Side-chain changes in a minibinder against a tail assembly chaperone

The target was a tail assembly chaperone, with this sequence: MSPVRAIDKLKQAFNVEERSSYSVFKGDELILKIFWSPLTIADRDTINSTLIAMNKGQDEGSLDFALQVIVTKAEDETGTKMFTSGDLPALRREIPLAVLLDIMTKMQGVGEEESPDAVKS

The starting minibinder had this sequence: SLFFGLMGVSGAEVERLMNETDDADEIVERLAPSMSGITDPELLDAVKNFLRGFFRAVLRHRREARQ

Predicted structure:
């Protein structure tokens, strides 16, 4: 059996196994299941620089940053990115605001009650 | 959570704030202690501006859904 490096143990335990998910429904029909991994230092740096850049170029209160977070972090079950930056115009113009807000809030954990720690397995 | 975790704030904490007030500016003010680690004034301004817009949109959506 090949030795497993410490970095590979950390990635498996915290980047692969700790992915969150959210299922987008239309009525009873599953439309899309979104996965995302926890934030990394690189994610924080990207988030901070993106916020500053967007704030300089936009009026107060733009949701474009939240859309960028979706594009950056949303993956399918296999870990493949669901969106590219080329999808931002369609997300902005063609997807109902209510659907986007629901995805945005769920990716932040807003609107869910915390599960008891002993039940997570 | 992705964004609020940077401030050490859970989604459940954000949900409680939104249940206590319908005023986005008040929510941002209540989150100000969680932003004390943001020492770059340009970043702090950007965070506050984003959160105001985000909470305004979310609170409006929830109010409309109740009607």

Nothing here was measured: every structure and every effect on binding came from computational prediction.

In the first round, A46Q likely made the binder looser than the starting design, which remained the incumbent. A46, in the binder's fourth helix, lay against target L51 and N55. Glutamine kept only N55, and binder F3 also lost touch with target L51. The longer, polar side chain may have fitted poorly where a methyl group had rested against the target helix.

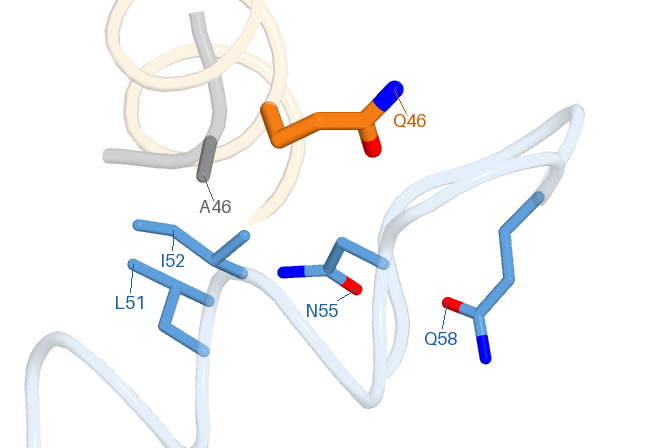
A46Q is shown with target L51, I52, N55 and Q58, with the old side chain in gray, the new one in orange and target residues in blue. In every panel, a dashed line is a polar contact in that particular model; the text counts only contacts that most of the models share.

As for L2D, the binder ended up with worse predicted binding, and the change was dropped. L2, in the binder's first helix, nestled among target W36, L39, K73 and M107 and made a backbone hydrogen bond to target Q108. Aspartate gave all this up and merely rested against Q108. A short, charged side chain was probably a poor partner for that largely hydrophobic patch.

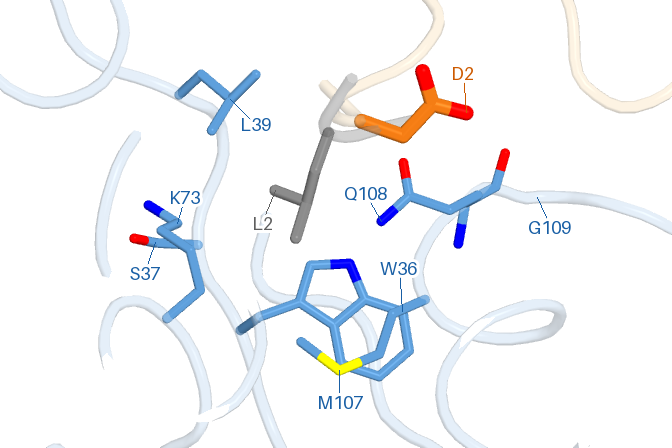
L2D is shown with target W36, S37, L39, K73, M107, Q108 and G109.

For F54V, the computed verdict was that binding worsened, so phenylalanine stayed. Binder F54 only grazed target L63, M104 and T105, and valine grazed L63 alone. The backbone hydrogen bonds from binder L2 and F4 to target Q108 also disappeared, although L2 gained one to target M107. The ring may have helped seat the binder more than its light contacts suggested.

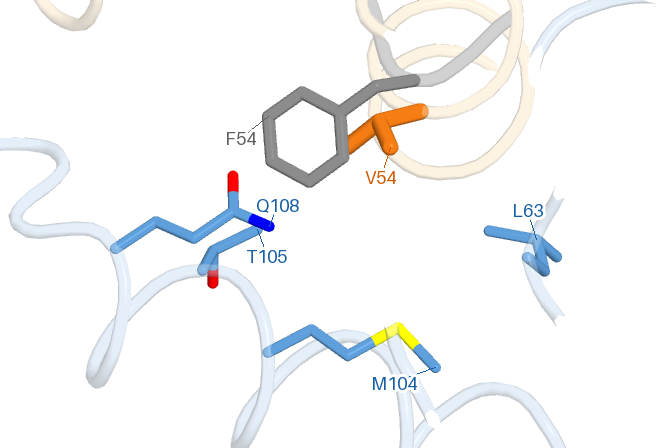
F54V is shown with target L63, M104, T105 and Q108.

Swapping in H61N was predicted to give a stronger binder, and this variant became the incumbent. Histidine and asparagine, late in the binder's fourth helix, both lay against target A98 and L101. Elsewhere, binder A12 and E15 stopped packing against target E114 and G111, respectively. A smaller polar residue seemed to suit the position, but the contacts did not explain the gain.

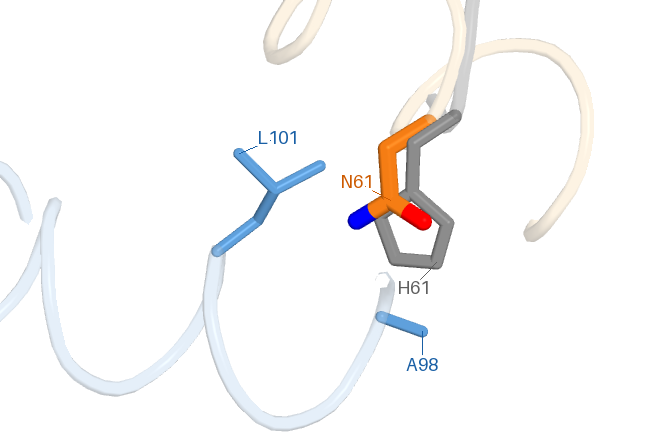
H61N is shown with target A98 and L101.

When A12S and F54E together were set against the incumbent, the predicted advantage went to the incumbent by a wide margin. Binder A12 had only brushed target G109, while binder F54 now rested on target M104. The variant could not be placed reliably on the target, so its contacts were unknown. A carboxylate beside methionine was a plausible cause, since burying a charge is costly, but neither change was tested alone.

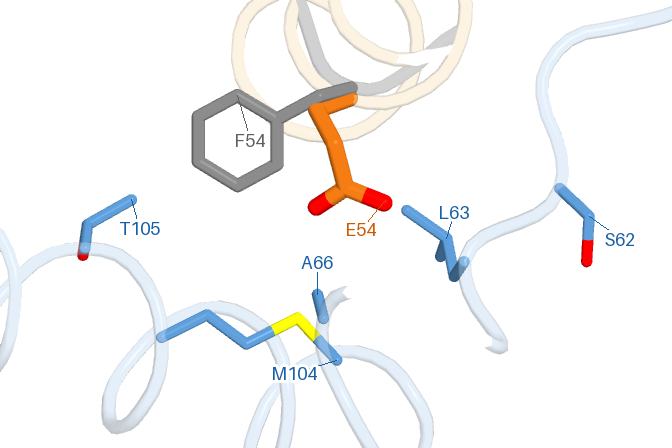
F54E is overlaid on the earlier design's pose, with target S62, L63, A66, M104 and T105.

L43S likely loosened binding relative to the incumbent and was not kept. L43, in the binder's fourth helix, had packed against N48 and I52 on a target helix. Serine only just reached I52, and binder L6 lost its contact with target I47. Leucine's nonpolar bulk was probably needed to cover this stretch of surface.

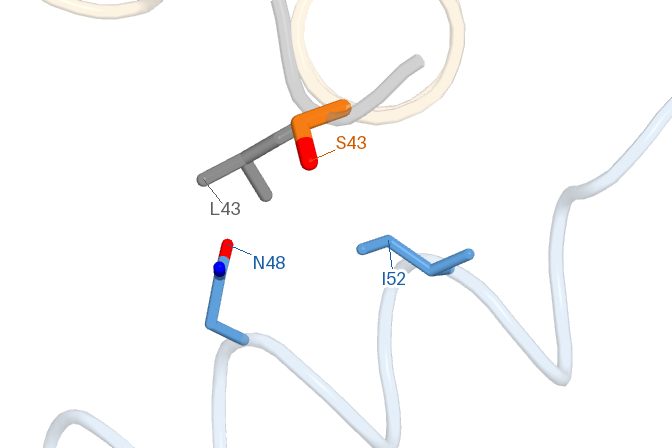
L43S is shown with target N48 and I52.

With A46L, the binder ended up binding far worse in the prediction. Leucine kept alanine's contacts with target L51 and N55 and added I52. Around it, however, binder F3, E42 and L43 lost their contacts with target L51, I52 and N48, respectively. Since both a polar and a hydrophobic replacement had now done worse than alanine, size looked like the problem. A residue can touch more of the target while disturbing the fit of its neighbors.

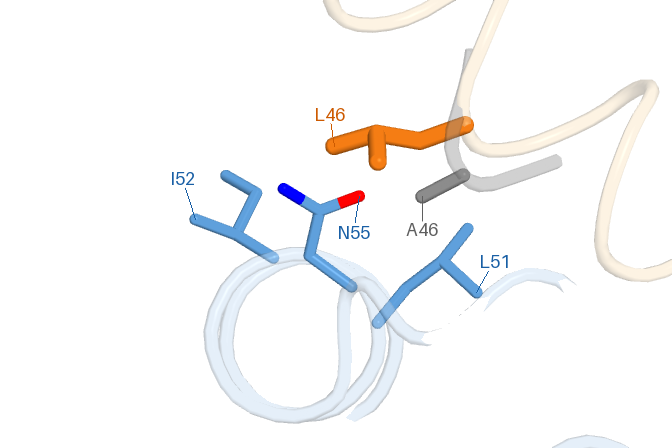
A46L is shown with target L51, I52 and N55.

The verdict on A46R was that modelled binding worsened greatly. Arginine lay along target I52 and N55 and hydrogen bonded to the backbone of I52, but it gave up alanine's contact with target L51. Binder F3, L6 and E42 also lost packing contacts. The new hydrogen bond apparently could not pay for accommodating so long a side chain.

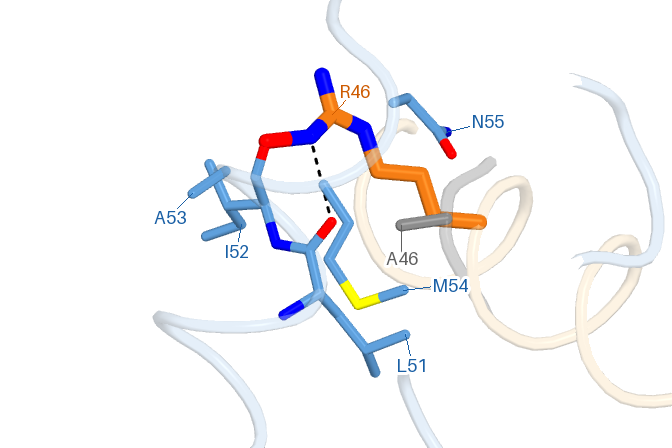
A46R is shown with target L51, I52, A53, M54 and N55.

Introducing R16I and A46K together was expected to leave a far weaker binder, and neither was carried forward. R16, in the binder's second helix, had no consistent contact with the target, whereas A46 sat on target L51 and N55. No trustworthy arrangement of the complex emerged. Earlier rounds cast suspicion on the lysine, though this round could not separate the two changes.

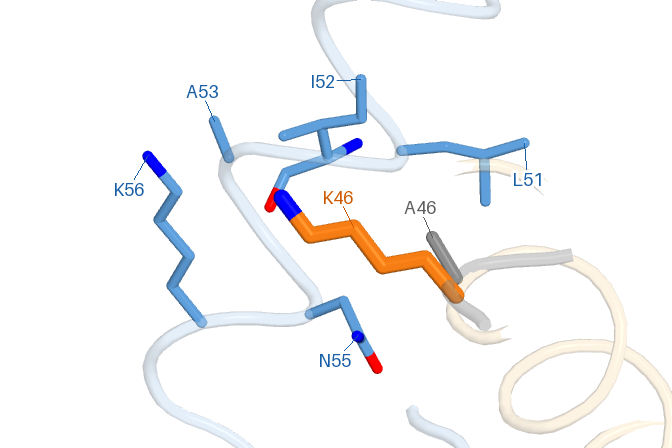
A46K is overlaid on the earlier design's pose, with target L51, I52, A53, N55 and K56.

In the comparison of D40Y plus A46L with the incumbent, the prediction strongly favored the incumbent. D40, in a binder loop, had only skimmed target I52, next to the L51 on which binder A46 rested. The variant's placement was too uncertain to read contacts from. A46L had already been very costly alone, so the result said little about the tyrosine.

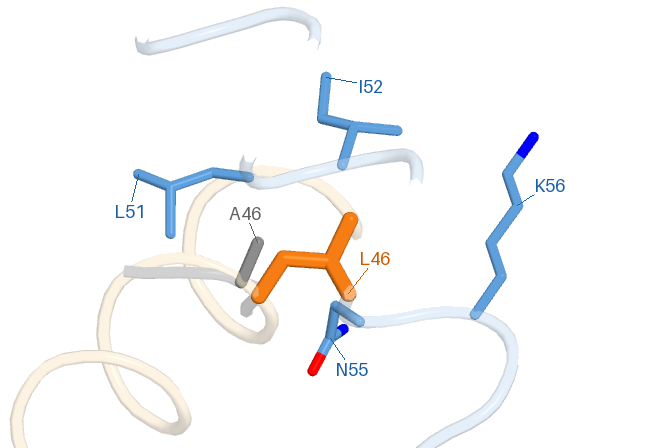
A46L is overlaid on the earlier design's pose, with target L51, I52, N55 and K56.

A46K by itself likely made the binder far looser than the incumbent. Where alanine had fitted against target L51 and N55, the lysine variant had no dependable bound position, so lysine was enough to cause a large loss without R16I. Glutamine, leucine, arginine and lysine differ in charge and polarity, but all are larger than alanine. The simplest inference was that the two helices approached too closely here to admit them comfortably.

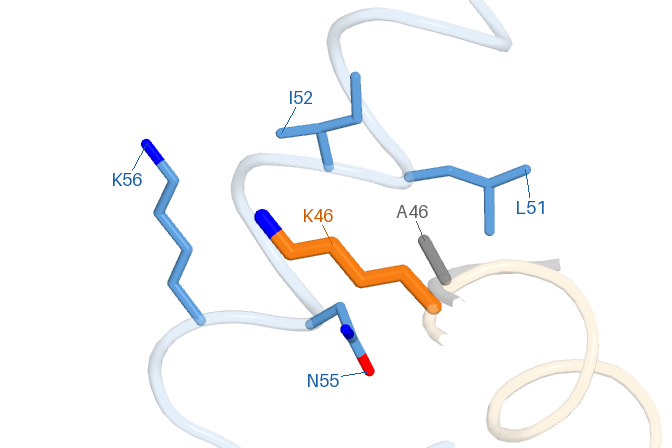
A46K is overlaid on the earlier design's pose, with target L51, I52, N55 and K56.

As for V58S, predicted binding came out worse, and valine was retained. V58, in the binder's fourth helix, pressed against target T105, whereas serine made only glancing contact with T105 and L101. Binder F3 also traded target I47 and L51 for Q108. Valine's branched, nonpolar side chain probably filled space that serine left open.

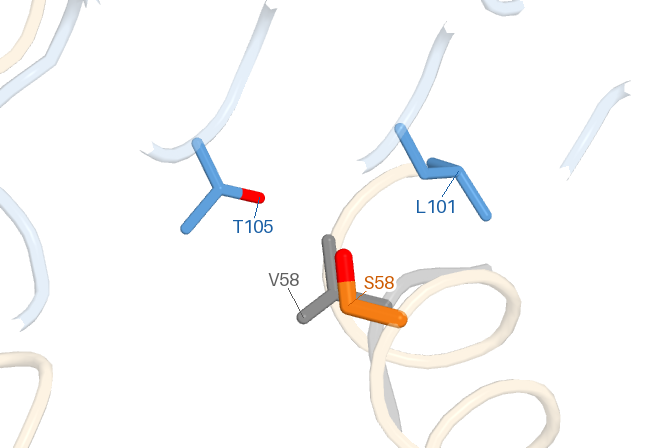
V58S is shown with target L101 and T105.

For V47S, the computed verdict was improved binding, and the change joined H61N in the incumbent. Both valine and serine at this fourth-helix position made only marginal contact with target L51. The differences lay elsewhere: binder F3 left target I47 and L51 for V69 and Q108, binder N49 gained target Q58, and the salt bridge from binder E42 to target K56 was lost. The smaller residue may have let the binder settle differently. F3 had also lost L51 in several poorer variants, so that loss alone was no guide to the outcome.

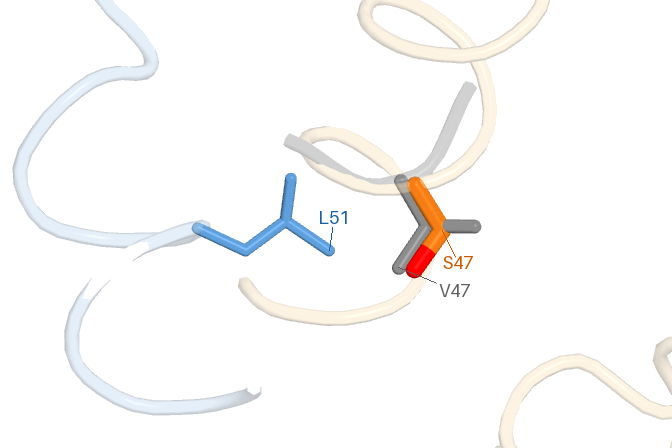
V47S is shown with target L51.

Swapping in M18L and D45Q together gave a stronger predicted binder, and both were carried forward. Binder M18 had no consistent target contact in the incumbent, and leucine lightly touched target V110. Binder D45 had hydrogen bonded to target N55, while glutamine found no lasting partner. Meanwhile binder M7 reached target L51, and binder E42 regained its salt bridge to target K56, although binder F50 and F54 lost target S62 and A66, respectively. The benefit may have been indirect, and it could not be assigned to either change alone.

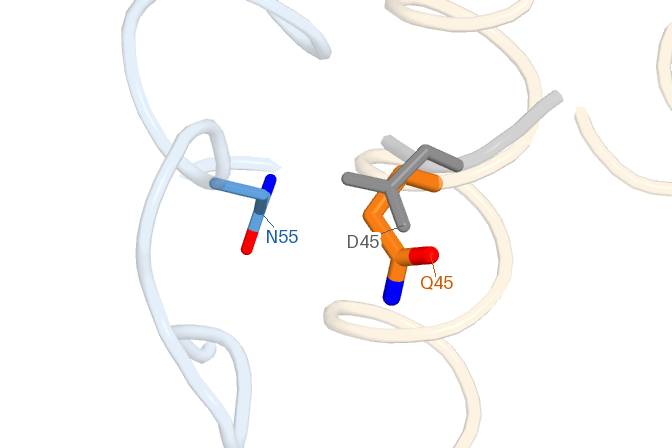
D45Q is shown with target N55.

With L6F and L43M matched against the incumbent, the predicted advantage stayed with the incumbent. Binder L6 had lain against target L39, R44 and I47. Phenylalanine kept R44 but exchanged the hydrophobic partners for N48. Methionine at binder position 43 preserved leucine's contacts with target N48, L51 and I52. Farther off, binder R56 lost its salt bridge to target E60, and binder A57 lost target L101. A poor fit of the ring was one possible explanation, but the methionine could also have contributed.

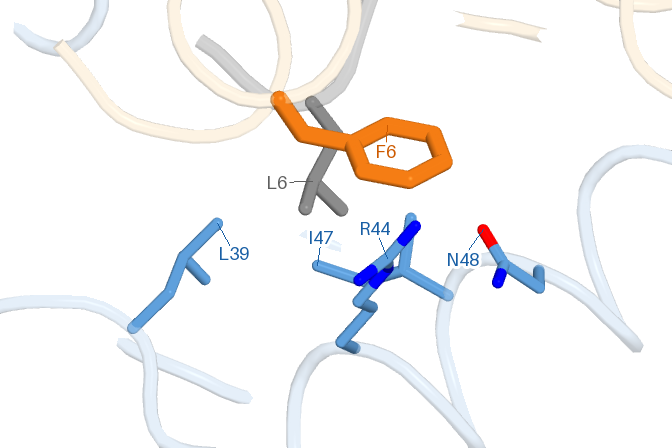
L6F is shown with target L39, R44, I47 and N48.

D40H with F50L likely made the binder looser than the incumbent, and the pair was set aside. Histidine lost the faint contact between binder D40 and target I52. Binder F50 had spanned target L51, N55, F65 and A66. Leucine kept L51 and F65 and picked up target S62, including a backbone hydrogen bond, but let go of N55 and A66. The salt bridge between binder E42 and target K56 also broke. The broad aromatic ring may have covered this patch better, though the two changes were not separated.

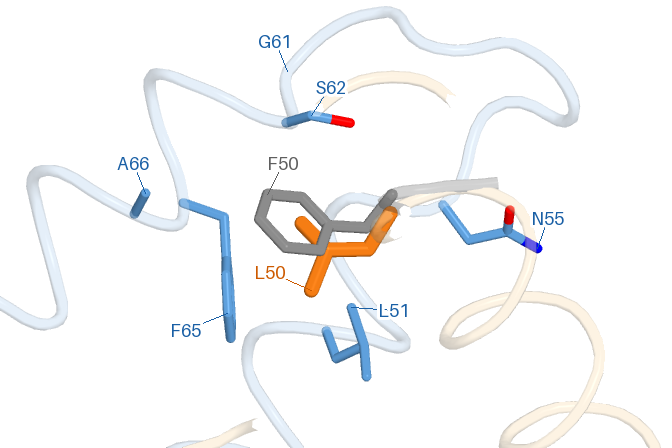
F50L is shown with target L51, N55, G61, S62, F65 and A66.

The best design overall carried M18L, D45Q, V47S and H61N. It was predicted to bind far better than the starting design, with a confidently modelled interface. Its sequence was: SLFFGLMGVSGAEVERLLNETDDADEIVERLAPSMSGITDPELLQASKNFLRGFFRAVLRNRREARQ

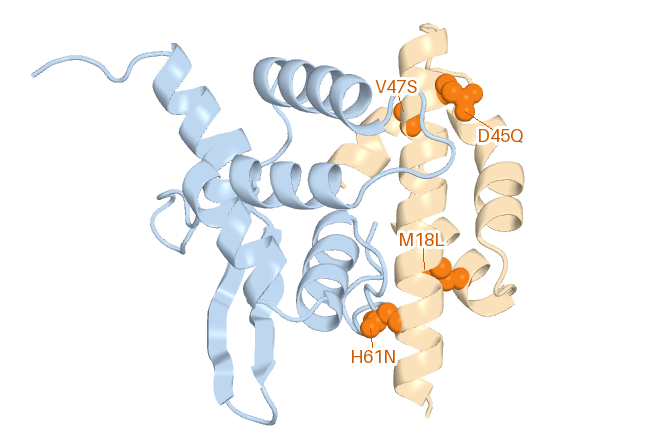
The whole final complex is shown with the target in pale blue, the binder in pale orange and the side chains that differ from the start as orange spheres.

Taken together, the predictions favored an interface carried mainly by the binder's first and fourth helices. In the first helix, they favored leucine at position 2 for the hydrophobic patch around target W36, L39, V69 and M107. In the best design, binder F3 met target F65, A66 and V69, binder L6 met target L39, R44 and I47, and the backbone of binder residues 2 to 4 hydrogen bonded to target Q108.

Along the binder's fourth helix, the clearest preference was for a small residue, alanine, at position 46, facing target L51, I52 and N55. The predictions also favored nonpolar bulk at 43, phenylalanine at 54 against target M104 and T105, valine at 58 against target T105 and, less certainly, phenylalanine at 50. Serine suited position 47, which hardly met the target, and asparagine was preferred to histidine at 61. Salt bridges from binder E42 and R56 to target K56 and E60 accompanied this packing, though neither was tested directly. The changes to avoid, on these predictions, were a large side chain of any chemistry at 46, a negative charge at 2 and possibly at 54, and smaller replacements for the hydrophobic residues at 43, 54 and 58.